Mutating a minibinder against a STAS/SEC14 domain-containing protein

The site on this actinomycete protein, a STAS/SEC14 domain-containing protein from Actinomycetota, poses a problem of mixed chemistry. Its helices and neighboring loops carry leucine, isoleucine, valine, proline and methionine alongside arginine, lysine and aspartate. A binder has to cover nonpolar surface without stranding a charge away from water or a partner. Every structure and binding effect described here is inferred by computation, and none is observed in an experiment.

Target sequence: MRCEWLEENGLRFLCVDYRGGLSKDEMLTLLEQQVGEVEAAGHGARVLILVDPNDRPHPDFLDAVKHAYRERMDPAGAKVAFVGVSGIGRSVVRGLQLMAGGLGALAFPARDKALEYLAR

Starting binder, a 70-residue minibinder: SDLSEEQSQALVDMLKTLAEDFSREKMLELLRGFTKPQLRAVIRKMREDPGLEGKIGVTIEDVEEIYRAA

The predicted pose of the binder on its target:
């Protein structure tokens, strides 16, 4: 499954997997699943997001991500770590951080570093 | 190394999307985190399309200054 709750070393987190060449519509569906799970958890969900390196997001998906983070993820207190971003994707993550005024959204080179961040 | 045309256009599309909600000051803060190749790509696109300044809310001179400081 591409959107599921996992537990590792006492940390419960939502793992959301955007890898594998998803279409725009598949990505938008997965984004809604992600946001729905974050909201259903109440407040303070820890989210691990996996992406393919150097993927270029469709402009419509990027717009949806912008609105979802500002309007739903940030108000729910979500703490987000990205793994697999490179190139332009790193600039996208920085943009999300700036949009939310220092939201806990950071990119990491490896899954274990991302989980260490989420556990703090 | 320099961004491809496809990468350069994606970077510009991202800036336009964020500019809908960013002040000039936030856009400048974002650009200060760009690499020199990314800044070169933005400058090139702004030279090719003078209307891009209005769409992203910063001038080419702003981006050139950030590039020189990068």
């Amino acid at each position: 499954m591409r959107c599921e709750w996992l537990e590792e070393n006492g940390l419960r987190f939502l793992c959301v997997d955007y890898r594998g060449g998803l279409s725009k519509d598949e990505m938008l569906t997965l984004l809604e699943q992600q946001v729905g799970e974050v909201e259903a958890a109440g407040h303070g969900a820890r989210v691990l997001i996996l992406v393919d390196p150097n993927d270029r997001p469709h402009p419509d998906f990027l717009d949806a991500v912008k609105h979802a983070y500002r309007e739903r993820m940030d108000p729910a207190g979500a703490k987000v770590a990205f793994v697999g971003v490179s190139g332009i994707g790193r600039s996208v993550v920085r943009g999300l951080q700036l949009m939310a005024g220092g939201l806990g959204a950071l990119a990491f080179p490896a899954r274990d570093k991302a989980l260490e961040y989420l556990a703090r | 190394s320099d961004l491809s045309e496809e990468q350069s256009q994606a970077l510009v599309d991202m800036l336009k999307t964020l500019a809908e909600d960013f002040s000039r000051e936030k856009m400048l803060e974002l650009l200060r985190g760009f690499t020199k190749p990314q800044l070169r790509a933005v400058i090139r696109k702004m030279r090719e399309d003078p209307g891009l300044e209005g769409k992203i809310g910063v001038t080419i001179e702003d981006v050139e200054e950030i590039y020189r400081a990068a």

The starting design is the first baseline, and the model cannot place it on the target with any certainty. Each mutant makes one change to the binder and is compared with the baseline, meaning the best design so far.

Mutant 1. A10->L, in the binder's first helix, leaves predicted binding essentially unchanged. The larger side chain does come with a defined placement, in which L10 lies against target R56, P57 and I88. Leucine is a reasonable match for a proline ring, an isoleucine and the aliphatic stem of an arginine, but these contacts bring no clear gain here. The starting design stays as the baseline.

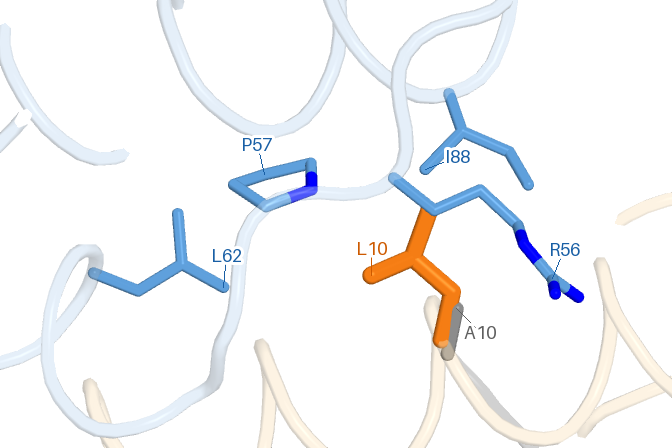
A10->L beside target R56, P57, L62 and I88, with the old side chain in gray, the new one in orange and target residues in blue. Here and below, any dashes link polar atoms that lie close in one sampled model; the text counts only contacts that most of the models share.

Mutant 2. F34->L, in a loop of the binder, scores about level with the baseline. An aromatic ring gives way to a smaller aliphatic group, and neither version has a reliable position on the target. With no contacts to compare, the result says little about what this position prefers. F34 stays.

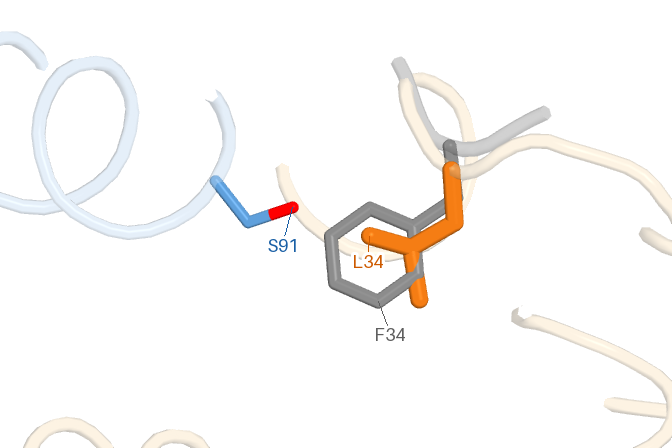
F34->L and target S91.

Mutant 3. With T17->I, in the first helix, the modelled interaction gets much stronger. The previously unplaced binder now settles with I17 against target P59, L62, D63 and K66, and its backbone at this position hydrogen bonds to K66. Isoleucine keeps threonine's branched shape but replaces the hydroxyl with hydrocarbon. That probably suits a patch made of proline, leucine and the carbon portions of two charged side chains. The mutant becomes the baseline.

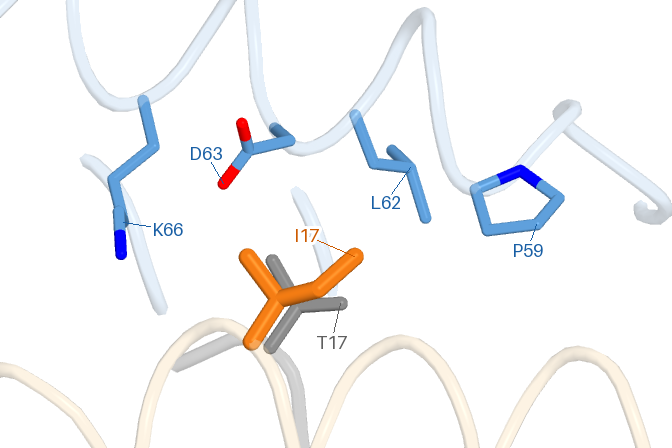
T17->I among target P59, L62, D63 and K66.

Mutant 4. L30->I, in the binder's second helix, is expected to give a far weaker binder. L30 rests against target R94 and L98, whereas the mutant has no dependable binding arrangement. The two residues are isomers, so shape is the likely issue. Isoleucine branches next to the backbone, which may spoil either the fit to the target or the binder's own packing. The mutation is dropped.

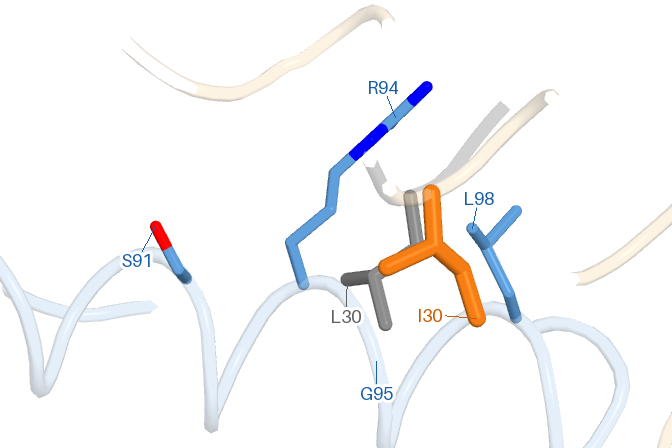
L30->I near target S91, R94, G95 and L98.

Mutant 5. A10->Y scores clearly above the baseline. Binder A10 touches only target R56, while Y10 also reaches P57, L62 and I88 and hydrogen bonds to the backbone of P57. Tyrosine plausibly does two jobs, covering nonpolar surface with its ring and satisfying a backbone group with its hydroxyl. The gain comes even though binder E6 loses its touch on target R56 and binder L11 its touch on target I88. Leucine was tried here before I17 was present, so the two substitutions are not directly comparable. The new baseline carries Y10 and I17.

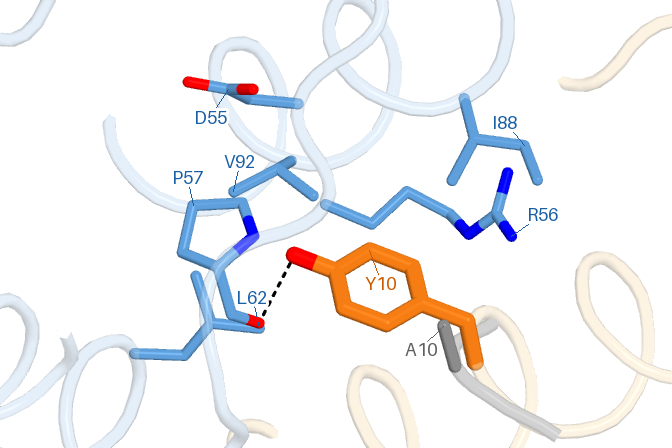
A10->Y with target R56, P57, L62, I88 and V92.

Mutant 6. L30->G sharply reduces predicted binding. The side chain that met target R94 and L98 is gone, and the complex is no longer well defined. Glycine also makes a helix more flexible, so both lost surface and a less stable second helix may contribute. Taken with the isoleucine result, this suggests that position 30 needs both the bulk and the particular shape of leucine. L30 is retained.

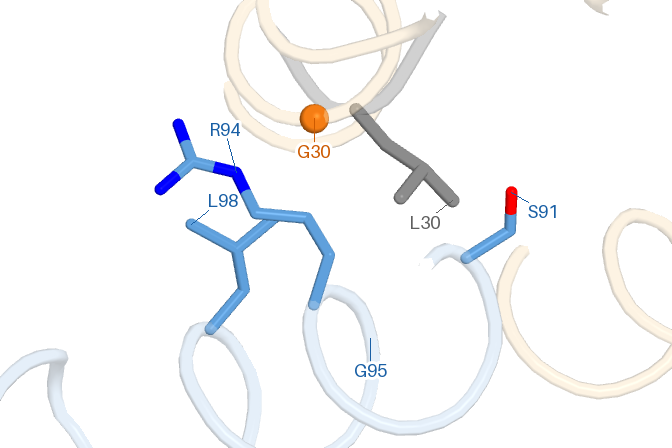
L30->G near target S91, R94, G95 and L98.

Mutant 7. E29->Q, also in the second helix, makes no appreciable difference to the modelled interaction. Binder E29 forms a salt bridge with target R94, hydrogen bonds to it through the backbone and leans on target L98. Q29 gives up the salt bridge and keeps the rest. The ion pair therefore seems to add little, perhaps because water competes well for both charges. The baseline keeps E29.

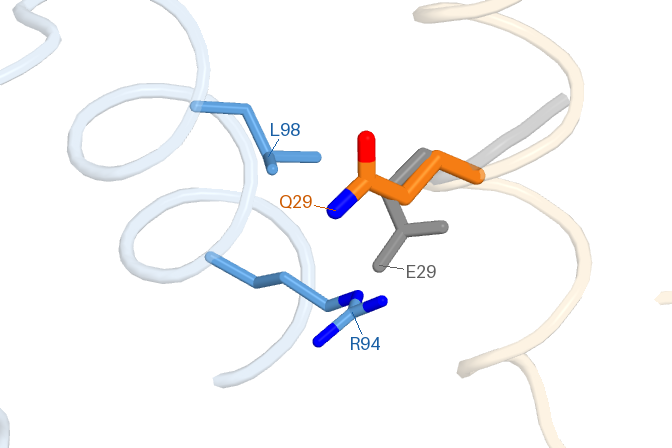
E29->Q alongside target R94 and L98.

Mutant 8. After D21->W, in the first helix, the design is expected to be a much weaker binder. Binder D21 sits against target K66 and forms salt bridges with both K66 and R70. With tryptophan, the model loses any firm placement of the binder. A small carboxylate suits this basic corner of the target, while an indole is neutral and far bulkier. This mutant cannot separate lost charge from crowding, and it is discarded.

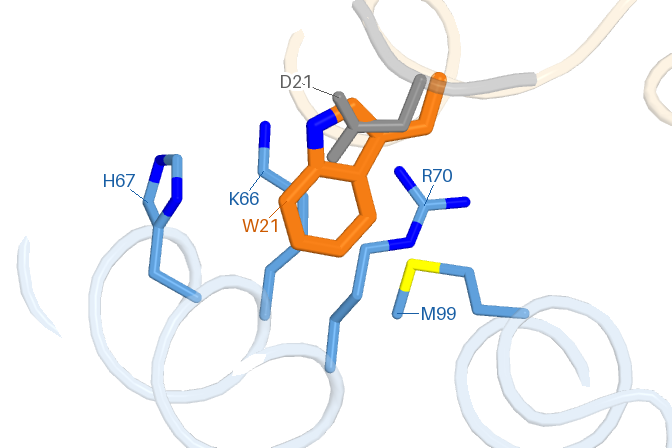
D21->W facing target K66, H67, R70 and M99.

Mutant 9. Y10->E scores far below the baseline. Binder Y10 covers target R56, P57, L62 and I88 and hydrogen bonds to the P57 backbone, but the glutamate version finds no convincing fit. Although a carboxylate could in principle pair with R56, most of this patch is nonpolar. Removing the ring and bringing in a charge that prefers water is the likely cost. Y10 remains.

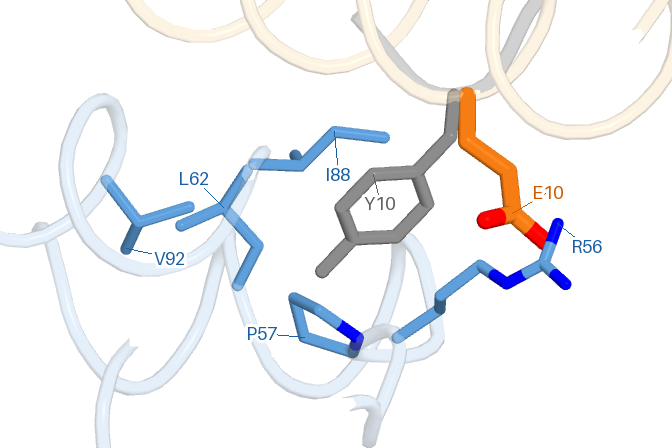
Y10->E with target R56, P57, L62, I88 and V92.

Mutant 10. Q38->F, in the binder's third helix, makes the modelled interaction weaker. Q38 hydrogen bonds to target S91, and F38 trades that bond for contact with target G87 and I88. The new nonpolar contact apparently does not make up for the loss of the glutamine, so more hydrophobic surface is no automatic benefit. The mutation is not kept.

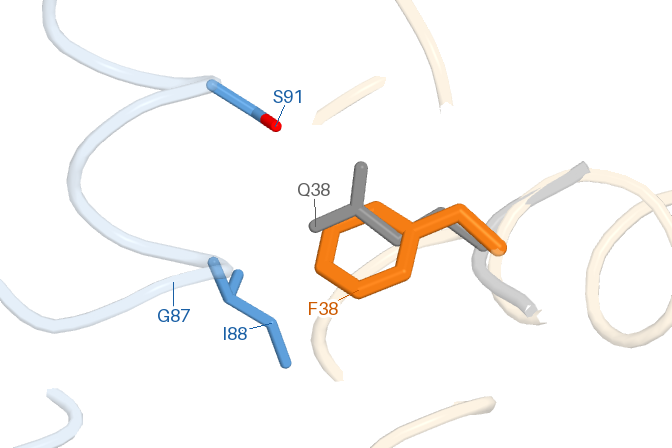
Q38->F next to target G87, I88 and S91.

Mutant 11. Predicted binding is greatly reduced by Q38->D. Like glutamine, D38 hydrogen bonds to target S91. Elsewhere, binder L30 gains a backbone hydrogen bond to target R94, and binder E29 loses its salt bridge to the same arginine. These contacts do not explain the drop, especially as mutant 7 gave up that bridge at no evident cost. A shorter, charged side chain may be poorly accommodated here. Both mutants at position 38 fit a preference for a neutral polar residue, and Q38 stays.

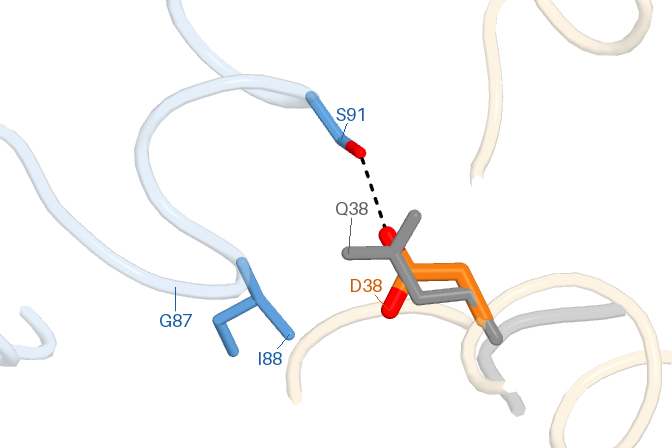
Q38->D next to target G87, I88 and S91.

Mutant 12. With I17->P, the design scores well below the baseline, a large loss. The backbone hydrogen bond to target K66 survives, but the side-chain contacts with target P59, D63 and K66 disappear. Binder Y10 also comes away from target L62, while binder L11 picks up target I88 and binder D21 moves against target R70. Proline lacks the amide hydrogen that a helix needs, so it may distort the first helix as well as leave the patch uncovered. I17 is kept.

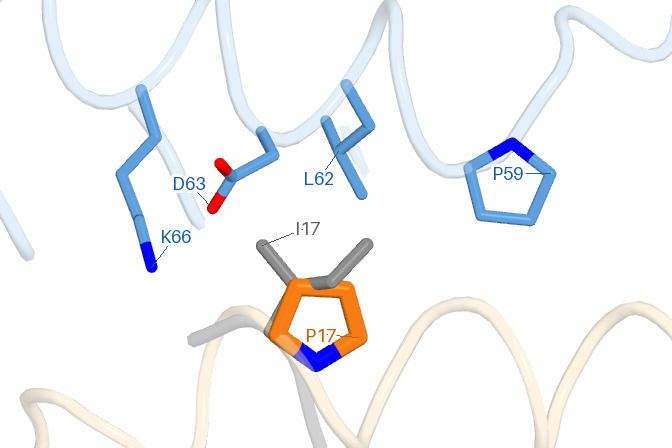
I17->P among target P59, L62, D63 and K66.

Mutant 13. For Y10->D, the modelled interaction gets far weaker. Tyrosine's contacts with target R56, P57, L62 and I88 give way to an uncertain placement of the whole binder. Aspartate is shorter than glutamate and a poorer helix former. Since both acids fare badly, the nearby target arginine does not appear to make this a good place for negative charge. The baseline is unaltered.

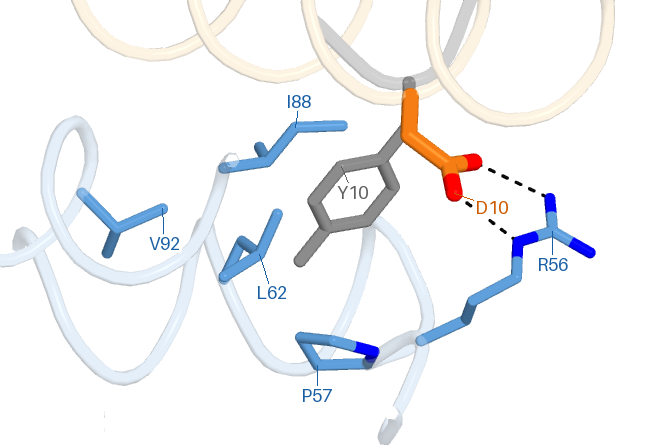
Y10->D with target R56, P57, L62, I88 and V92.

Mutant 14. I17->V is expected to bind about as well as the baseline. V17 keeps the contacts with target D63 and K66 and the backbone hydrogen bond to K66, though it no longer reaches P59. Binder Y10 also loses its hydrogen bond to the backbone of target P57, which suggests that this bond is not essential. A slightly smaller branched hydrocarbon seems sufficient at position 17. With no clear gain, I17 is carried forward.

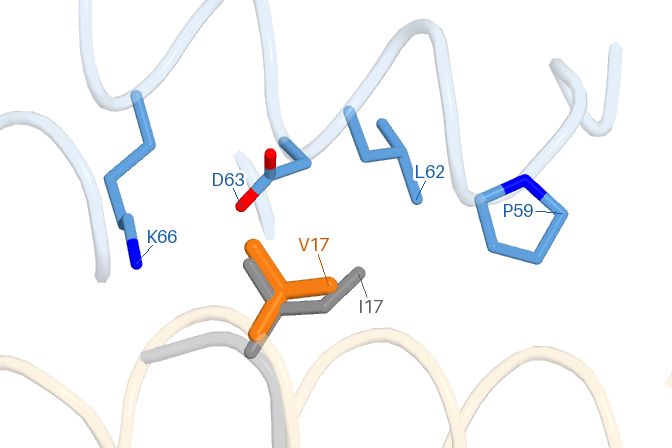
I17->V among target P59, L62, D63 and K66.

Mutant 15. F34->Y reduces predicted binding. Either ring lies against target S91, and the added hydroxyl makes no new hydrogen bond to the target. Binder F22 loses contact with target G95, while binder L30 gains a backbone hydrogen bond to target R94. The hydroxyl may be awkward to bury and may nudge its neighbors, although these small shifts do not establish a cause. F34 is retained.

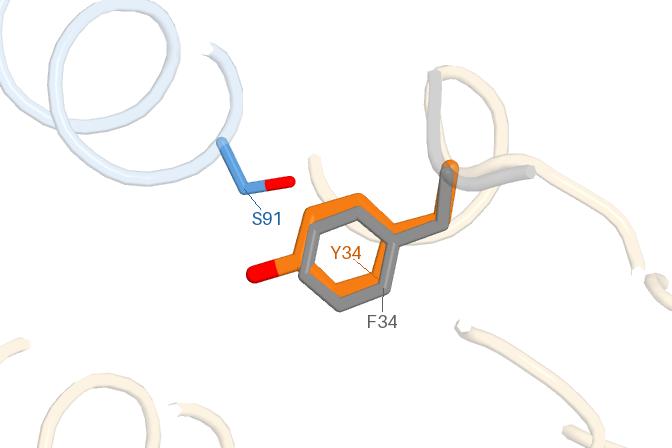
F34->Y and target S91.

Mutant 16. I17->K scores below the baseline. K17 still touches target P59 and D63, keeps the backbone hydrogen bond to target K66 and adds a salt bridge with D63. However, it loses isoleucine's side-chain contact with K66 and brings a positive charge near that lysine. The new ion pair appears to be worth less than a compact nonpolar side chain, in keeping with the tolerance for valine. The mutation is set aside.

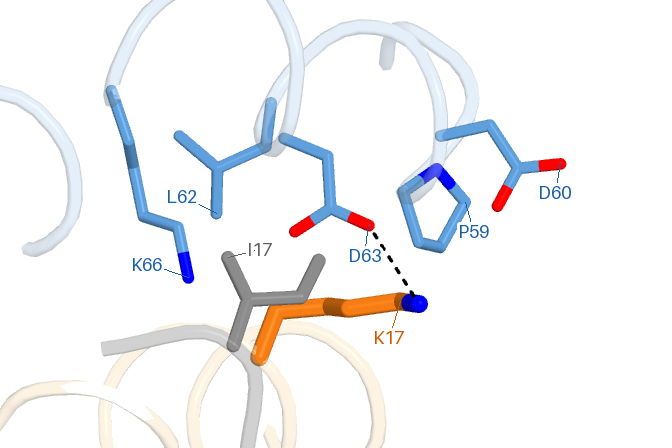
I17->K among target P59, D60, L62, D63 and K66.

Mutant 17. With L18->F, in the first helix, predicted binding is greatly improved. Binder L18 touches only target G95, whereas F18 extends to K66, L96 and M99 as well. Glycine has no side chain and so leaves room on the target helix, and the broad ring probably fills that space better than leucine does. Binder L11 regains target I88, and binder L30 gains a backbone hydrogen bond to target R94. Binder Y10 loses target L62 and binder M14 loses target V92, suggesting a small readjustment. This mutant becomes the baseline.

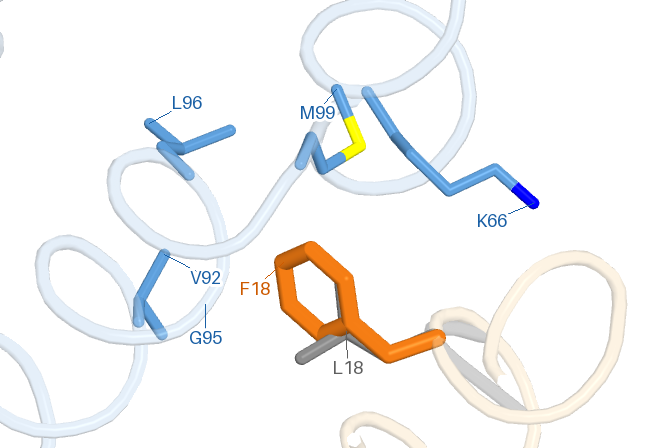
L18->F with target K66, V92, G95, L96 and M99.

The best design overall carries A10->Y, T17->I and L18->F, all in the first helix. It is expected to be a much stronger binder than the starting design, and its interface is modelled with confidence.

Final binder: SDLSEEQSQYLVDMLKIFAEDFSREKMLELLRGFTKPQLRAVIRKMREDPGLEGKIGVTIEDVEEIYRAA

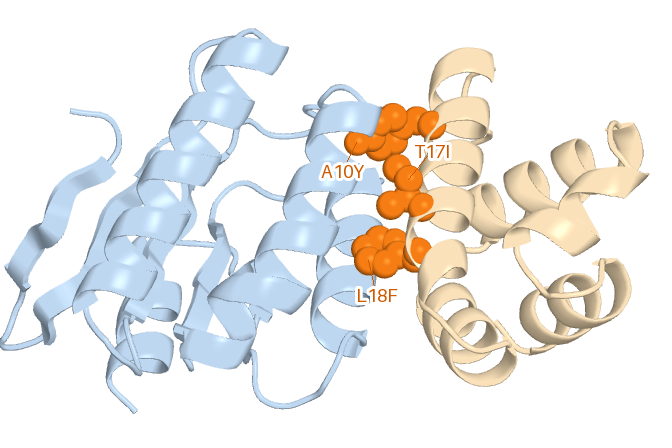
The whole final complex, with the target in pale blue, the binder in pale orange and the side chains that differ from the start as orange spheres.

The predictions favor a binder whose first helix lays nonpolar and aromatic side chains along the site. Position 10 does best with tyrosine against target R56, P57 and I88. Position 17 suits a branched hydrocarbon, isoleucine or valine, beside target D63 and K66. Position 18 favors phenylalanine over target G95, L96 and M99. Outside that helix, the preferred residues are leucine at 30, against target R94 and L98, and phenylalanine over tyrosine at 34, against target S91. Binder M14 and F22 add further nonpolar contact but are untested.

Among the polar positions, the predictions favor keeping aspartate at 21, facing target K66 and R70, and neutral glutamine at 38, bonded to target S91. The charge at 29 appears optional. Changes to avoid are acids at 10, proline or lysine at 17, tryptophan at 21, glycine or isoleucine at 30, and aspartate or phenylalanine at 38. Although the target offers many charges, the computed gains all come from larger, uncharged side chains that fit its nonpolar patches.